The target is a GYD domain-containing protein from Nitrosopumilales.

Target sequence: MATYGVYGSHTTEACPLNHKENRMAVIESGPLFKQAAESAGVKVLAQYHSGLEHTFLWVLDAKDAQTIETLMIQTGVTKFNALRIVPVFTFEHVIEICKKMEEQS

Starting nanobody, numbered sequentially along the chain: EVQLVESGGGVVQPGGSLRLSCAASGFTISSYWMHWVRQAPGKGPEWVSSILKLLDITLYADSVKGRFTISRDNSKNTLYLQMNSLRPEDTALYYCARTSGGQFWGGSPRDNYDYSSQGTLVTVSS

A model of the two together, with the target as the first chain:
């Protein structure tokens, strides 16, 4: 298990706020994403969206990035979003690494 | 020829259990998104549960989550619905349905069914 930042974006035209079909997909299928993720062994840690930038950031725990890719395709997130999947760490983890590096000769 | 044949319906007391089966022929069940749908007397169809093809992702309507379990047996080409803790409001005609692959989230999960079974009656009597 590792933590990933999933960075999504869509065009202004495709935005659910501006596009009825995509809005209906969000209303009907969006609430099912956490259930689908859990069934795939993926834990949803956070989901935040920017309406001004037309982007989102989801923070997920998963076995690997390929599991996340398959989940996003199967649940239809990729229907109107382009995604980047990036391994991430907490800032506390970064601090701990830095402390350990200073302790070494 | 694609066929879906369901079985396992019947009369059961509240709190009881039933297992529905849906035998598929003419296609490989693991290559498609498979669904259970129910229709209560005098009401429209209600999506119950789905199993997706790649990761065996399972989905449930809020009304059945925690009580119903969808599964499949690829060696028998058969879809199942295990129904536990049944309630009178679960009384309905239950049928299985298929969609072609890809993304089915263009609307409700029940949209884009290309084949469905005739249905098996489940009665939960008080």
């Amino acid at each position: 298990m590792a933590t990933y930042g999933v960075y999504g974006s869509h065009t202004t035209e495709a935005c659910p706020l501006n596009h009825k079909e995509n809005r209906m997909a969000v209303i009907e299928s969006g609430p099912l994403f956490k259930q689908a993720a859990e069934s795939a062994g993926v834990k949803v840690l956070a989901q935040y969206h920017s309406g001004l930038e037309h982007t989102f950031l989801w923070v997920l725990d998963a076995k690997d990035a390929q599991t996340i890719e398959t989940l996003m395709i199967q649940t239809g997130v990729t229907k109107f979003n382009a995604l980047r999947i990036v391994p991430v760490f907490t800032f506390e983890h970064v601090i701990e690494i830095c402390k350990k590096m200073e302790e070494q000769s | 020829e694609v066929q879906l044949v369901e079985s396992g319906g019947g009369v059961v007391q509240p709190g009881g259990s039933l297992r529905l089966s849906c035998a598929a022929s003419g296609f490989t069940i693991s290559s498609y998104w498979m669904h259970w749908v129910r229709q209560a007397p005098g009401k429209g169809p209600e999506w119950v549960s789905s199993i997706l093809k790649l990761l065996d992702i399972t989905l449930y309507a809020d009304s059945v989550k925690g009580r119903f379990t969808i599964s499949r047996d690829n060696s028998k080409n058969t879809l199942y619905l295990q129904m536990n803790s049944l309630r009178p409001e679960d009384t309905a005609l239950y049928y299985c349905a298929r969609t072609s692959g890809g993304q089915f989230w263009g609307g409700s999960p029940r949209d884009n069914y290309d084949y469905s079974s005739q249905g098996t009656l489940v009665t939960v009597s008080s």

All structures and binding outcomes here are computed predictions rather than measurements.

The first design changes the nanobody's Leu59 to Tyr. The leucine rests against Gln35 and Ala36 on a target helix. The edit is predicted to weaken binding greatly, so the starting nanobody remains the incumbent, the best design so far and the basis for the next. No reliable bound structure emerges, perhaps because the ring is too large for this spot.

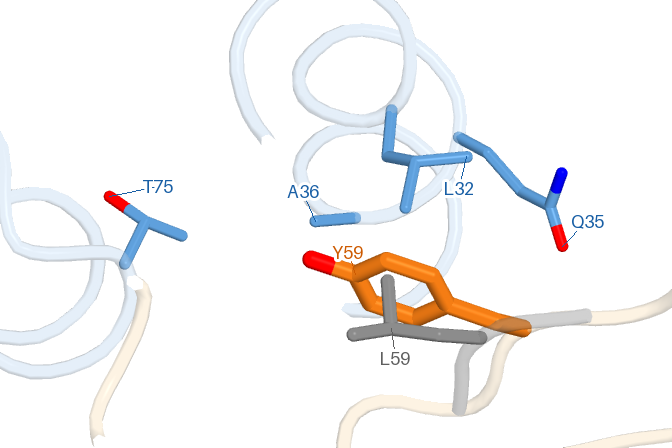
Leu59 to Tyr, with the old side chain in gray, the new one in orange, and target Leu32, Gln35, Ala36 and Thr75 in blue. Here and below, any dashes link polar atoms that lie close in one sampled model; the discussion ignores those that don't recur across predictions.

Leu59 to Phe tests the same contact with target Gln35 and Ala36. The predicted loss is large, and the binding geometry is again uncertain. Phenylalanine lacks tyrosine's hydroxyl, which suggests that the ring itself is the difficulty.

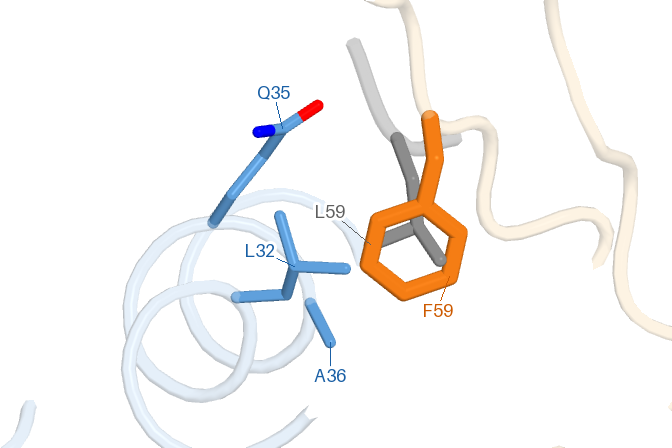
Leu59 to Phe beside target Leu32, Gln35 and Ala36.

The next design combines Leu54 to Gln with Leu59 to Ile. Leu54 touches target Thr70 and Gln74, while Leu59 meets Gln35 and Ala36. The pair is expected to enhance affinity, and both edits enter the incumbent. Gln54 retains the Thr70 contact, and Ile59 keeps the leucine's partners. Glutamine may suit its polar surroundings, or isoleucine's branching may fit the helix better, but neither edit can be credited alone.

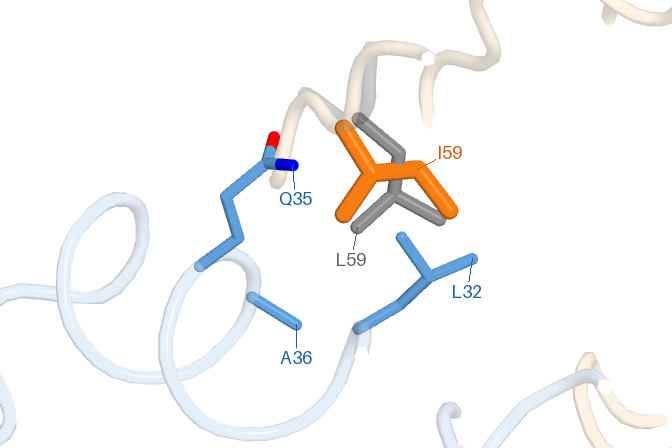
Leu59 to Ile with target Leu32, Gln35 and Ala36.

Lys53 to Arg alters a binder residue lying against target Gln74. Predicted binding is essentially unchanged, and the incumbent stays. Arginine only grazes Gln74, so its broader charged group appears to offer no advantage.

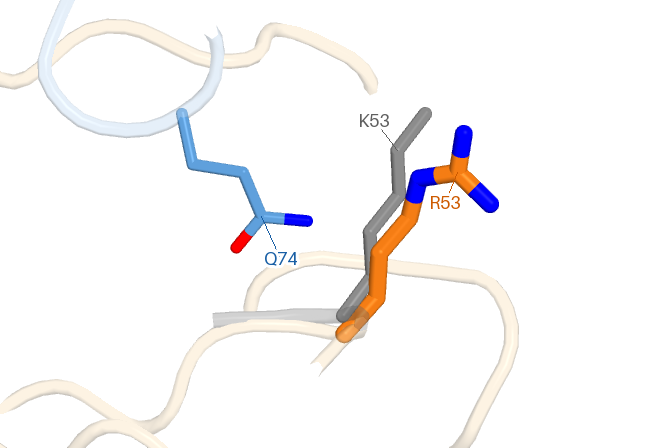
Lys53 to Arg next to target Gln74.

Ile57 to Met comes together with Trp105 to Gln. Ile57 nestles among target Ala36, Ala40 and Leu71, while Trp105 lightly brushes Ser29, Gln74 and Gly76. This design is expected to reduce affinity sharply and has no dependable placement on the target. A longer, more flexible residue at 57 or the missing aromatic surface at 105 could be responsible.

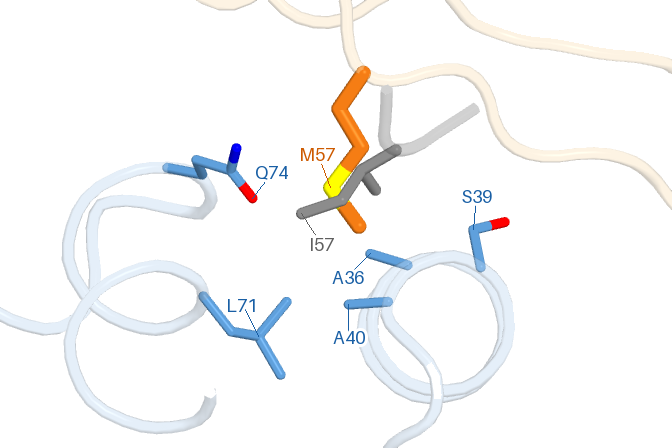
Ile57 to Met among target Ala36, Ser39, Ala40, Leu71 and Gln74.

Ile57 to Phe edits only the residue facing target Ala36, Ala40 and Leu71. The result is a large predicted loss, with no trustworthy complex to inspect. Both side chains are hydrophobic, so this patch probably selects for size and shape as well.

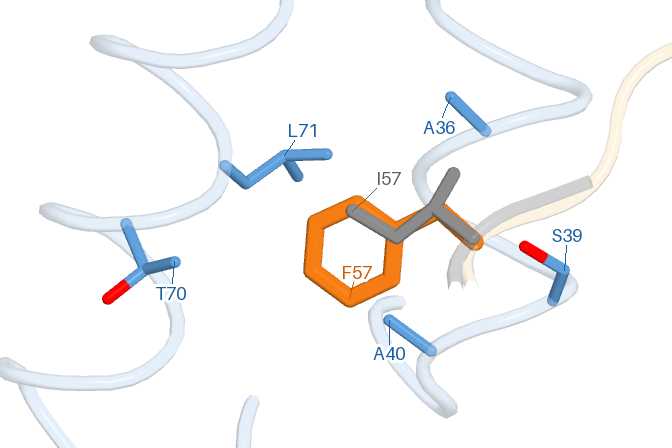
Ile57 to Phe near target Ala36, Ser39, Ala40, Thr70 and Leu71.

Another design pairs Ile57 to Thr with Gly106 to Arg. Ile57 covers the same hydrophobic patch, and Gly106 makes a backbone hydrogen bond to target Ser29. Together the edits are predicted to weaken binding, and neither is kept. Thr57 still touches target Ala36 and hydrogen-bonds to Gln74, while Arg106 forms a salt bridge with Glu28. These polar contacts may not repay the loss of the Ala40 and Leu71 packing and the Ser29 bond, since polar groups must shed water to pair up.

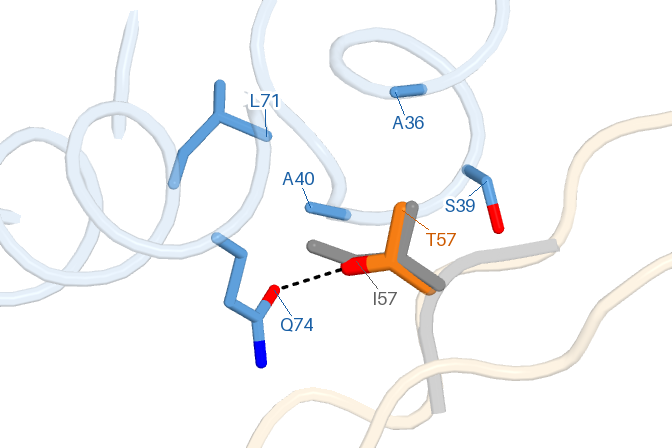
Ile57 to Thr with target Ala36, Ser39, Ala40, Leu71 and Gln74.

Ile57 to Tyr presents a hydroxyl-bearing ring to target Ala36, Ala40 and Leu71. It is expected to reduce affinity greatly, and the nanobody's position becomes uncertain. As with phenylalanine, the ring probably needs more room than the target helices leave.

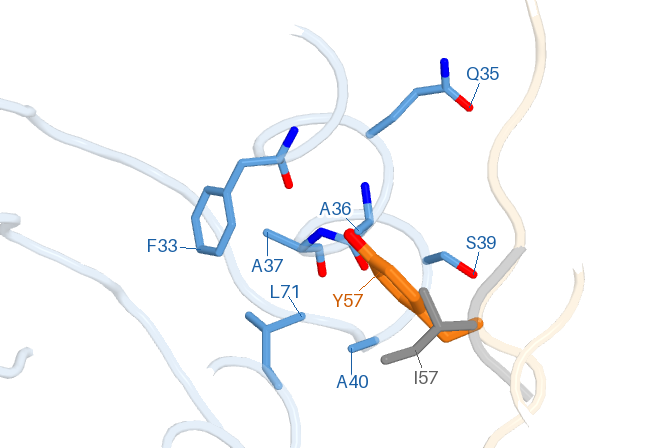
Ile57 to Tyr, overlaid on the earlier design's pose, with target residues including Ala36, Ala40 and Leu71.

Leu55 to Gly removes a side chain that leans on target Thr70. No appreciable change in binding is predicted, and the incumbent keeps its leucine. Glycine makes no lasting contact with the target, which suggests that the leucine's packing contributes little or that added flexibility compensates.

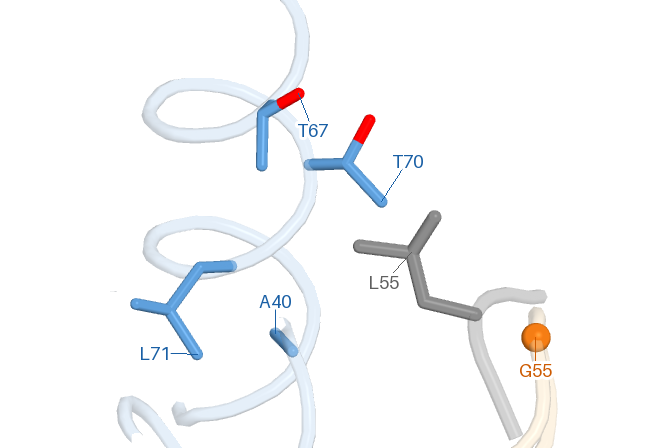
Leu55 to Gly near target Ala40, Thr67, Thr70 and Leu71.

Next come Ile57 to Trp and Phe104 to Val. Ile57 contacts target Ala36, Ala40 and Leu71, and Phe104 lies on Ile73. A steep predicted loss follows, without a well-defined bound arrangement. Crowding by tryptophan would agree with the other rings tried at 57, although shrinking residue 104 may also contribute.

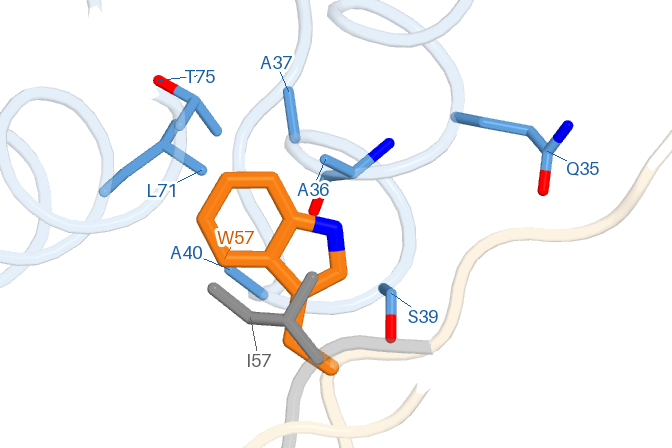
Ile57 to Trp, placed on the earlier design's pose, with target residues including Ala36, Ala40, Leu71 and Thr75.

Ile59 to Gln puts an amide where the incumbent has hydrocarbon against target Gln35 and Ala36. The edit is predicted to weaken binding severely, and its contacts cannot be assigned reliably. Glutamine has no bulky ring, so the likely lesson is that position 59 also needs a nonpolar, branched surface.

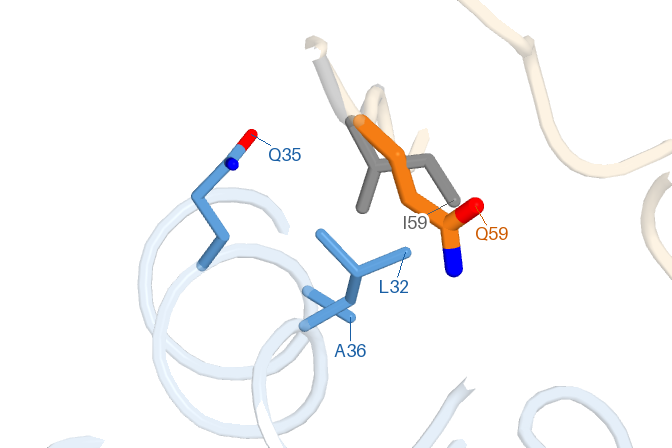
Ile59 to Gln, superimposed on the earlier design's pose, beside target Leu32, Gln35 and Ala36.

Lys53 to Gln is tried alongside Gly106 to Ser. The lysine touches target Gln74, and the glycine's backbone bonds to Ser29. Expected affinity stays about level, leaving the incumbent in place. Gln53 makes a backbone hydrogen bond to Gln74, whereas Ser106 has no persistent target partner. The changes may offset each other, or both may matter little.

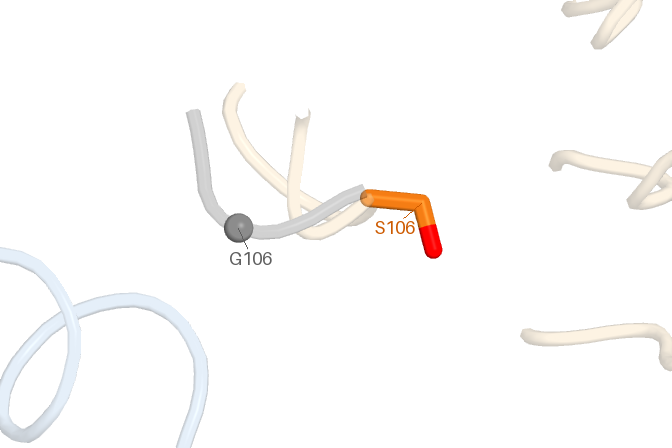
Gly106 to Ser, with the old binder laid onto the new pose and no target residue close enough to draw.

The following design changes Leu55 to Glu and Arg110 to His. Leu55 sits against target Thr70, while Arg110 has no regular contact with the target. The combination is expected to reduce affinity and is set aside. Glu55 still reaches Thr70 and His110 remains unengaged, but the binder's Gln54 loses its own Thr70 contact. A charge at 55 may disturb its neighbour, though an indirect effect from 110 is possible.

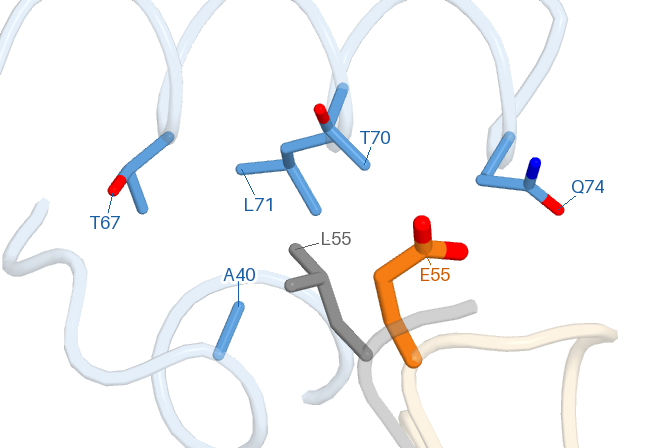
Leu55 to Glu among target Ala40, Thr67, Thr70, Leu71 and Gln74.

Ile59 to Tyr revisits the contact with target Gln35 and Ala36, now with Gln54 in the binder. The predicted loss is large, and no convincing complex forms. The apparent intolerance of rings at 59 thus holds with either leucine or glutamine at 54.

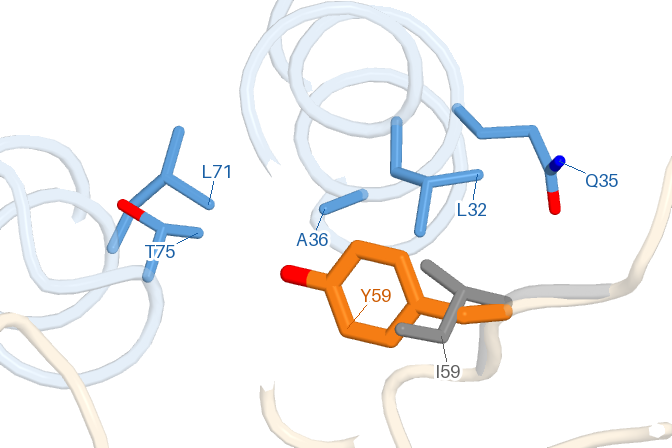
Ile59 to Tyr, overlaid on the earlier design's pose, with target Leu32, Gln35, Ala36, Leu71 and Thr75.

Ser108 to Gly trims a binder residue that only skims target Glu28. This edit is predicted to strengthen binding, and the design becomes the incumbent. Gly108 has no stable target contact, but the binder's Gln54 now also rests on target Gln74. The local contacts do not explain the gain. Glycine permits backbone angles that other residues disfavor, which may let the loop settle more comfortably.

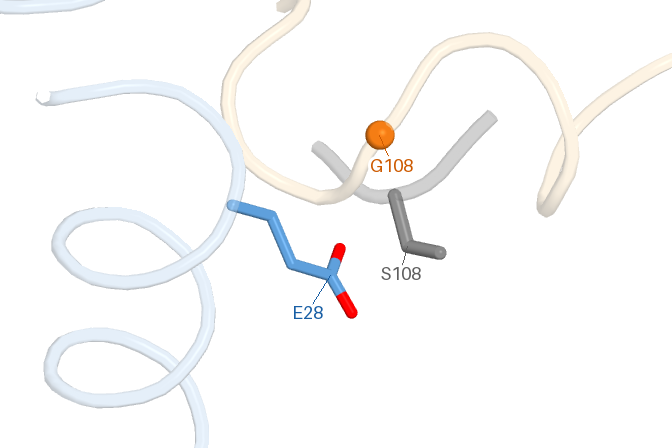
Ser108 to Gly near target Glu28.

Gln54 to Gly takes away the side chain now spanning target Thr70 and Gln74. The outcome is a predicted loss, so glutamine stays. Gly54 has no steady hold on the target, suggesting that the glutamine's packing along this helix is useful.

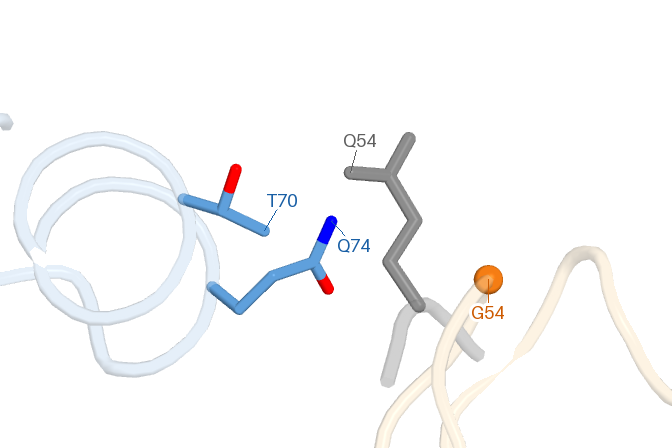
Gln54 to Gly beside target Thr70 and Gln74.

Leu55 to Ala and Thr58 to Ser shorten two binder side chains. Leu55 touches target Thr70, while Thr58 hydrogen-bonds to Ser39 through both backbone and side chain. The design is predicted to weaken binding and is not carried forward. Ala55 scarcely reaches Thr70, Ser58 keeps only the backbone bond, and Gln54 comes away from Thr70 and Gln74. A new salt bridge from binder Lys65 to target Glu38 apparently cannot compensate. Because glycine at 55 was tolerated earlier, the edit at 58 is a plausible cause, but it is not tested alone.

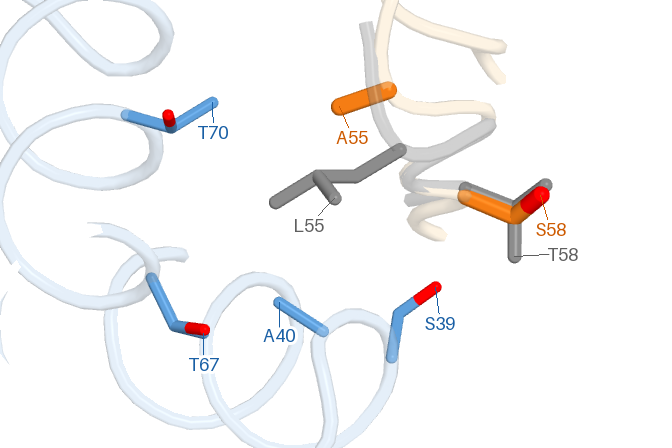
Thr58 to Ser and Leu55 to Ala with target Ser39, Ala40, Thr67 and Thr70.

Trp33 to Tyr exchanges one aromatic residue for another where the binder presses on target Gln74. The edit is expected to enhance affinity greatly and joins the incumbent. Tyr33 preserves the packing and adds a hydrogen bond to the Gln74 backbone. Elsewhere, binder Lys53 gains a backbone hydrogen bond to Gln74, and binder Gln103 bonds to Asn22 and rests on Ala25. The smaller ring and its hydroxyl probably help seat the nanobody more closely.

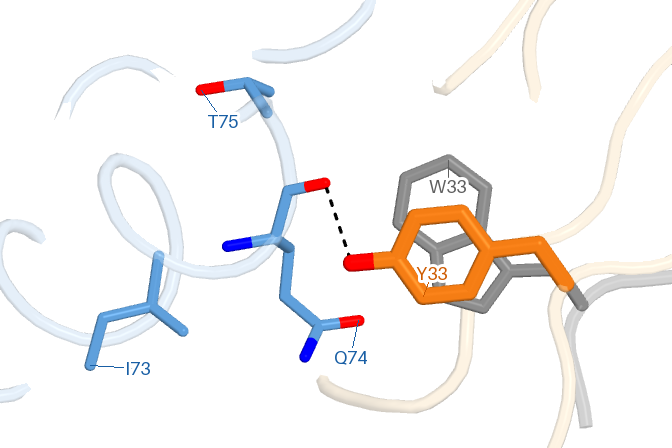
Trp33 to Tyr with target Ile73, Gln74 and Thr75.

Tyr33 to Phe removes just the hydroxyl from the residue that packs against target Gln74 and bonds to its backbone. This brings a predicted loss, and tyrosine is retained. Phe33 keeps the packing but cannot make the bond. Binder Gln54 loses Gln74, and Gln103 loses Asn22 and Ala25, although Phe104 picks up target Gly76, Thr78 and Lys79. The comparison supports the hydroxyl as an anchor that helps position the rest of the interface.

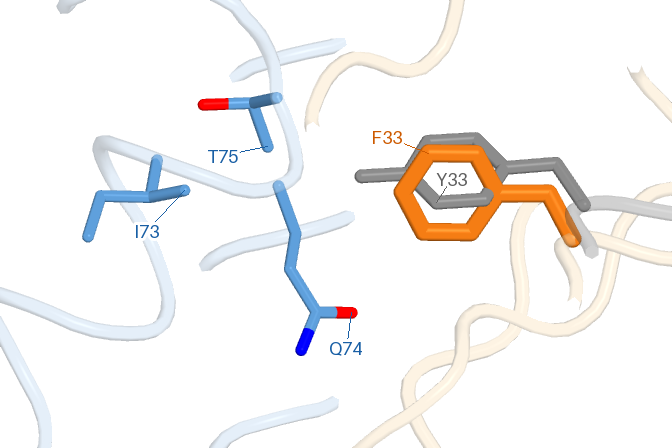
Tyr33 to Phe with target Ile73, Gln74 and Thr75.

The best design overall carries Trp33 to Tyr, Leu54 to Gln, Leu59 to Ile and Ser108 to Gly. It shows a large predicted gain over the starting nanobody, and its interface is modelled with confidence.

Final sequence: EVQLVESGGGVVQPGGSLRLSCAASGFTISSYYMHWVRQAPGKGPEWVSSILKQLDITIYADSVKGRFTISRDNSKNTLYLQMNSLRPEDTALYYCARTSGGQFWGGGPRDNYDYSSQGTLVTVSS

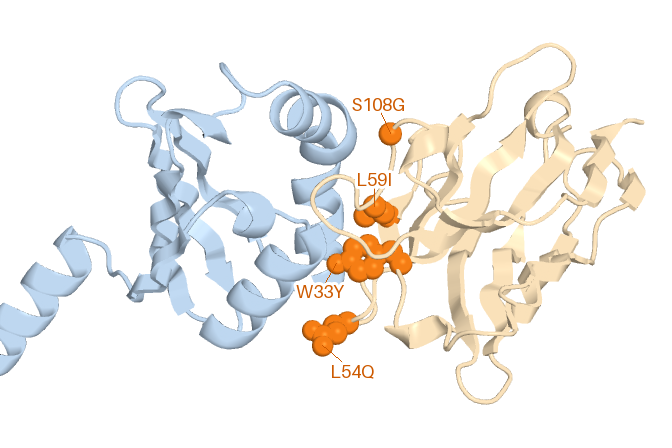
The whole final complex, with the target in pale blue, the binder in pale orange and the side chains that differ from the start as orange spheres.

Against this target, the predictions favor compact, branched hydrophobic residues at binder positions 57 and 59, facing the helical surface around target Gln35, Ala36 and Ala40. Isoleucine suits both, and leucine also fits at 59. Around target Thr70 and Gln74, they favor side chains that combine packing with polarity: tyrosine at 33, whose hydroxyl reaches the Gln74 backbone, and glutamine at 54. Threonine at 58, next to target Ser39, is worth keeping, though the evidence comes from a paired edit.

In the final model, the binder's Gln103 to Gly106 stretch carries much of the remaining interface. Gln103 bonds to target Asn22, Phe104 lies on Glu21, Met24 and Ala25, and Trp105 sits among Ser29, Leu32, Phe33, Ala36 and Thr75. None of these binder residues is edited alone, so their individual importance is uncertain. Glycine is favored nearby at 108, while 53 accepts arginine and 55 accepts glycine with little predicted change.

The predictions argue against aromatic rings at 57 or 59, glutamine at 59, and removing either the side chain at 54 or the hydroxyl at 33. They also give little reason to trade existing packing and hydrogen bonds for a new salt bridge.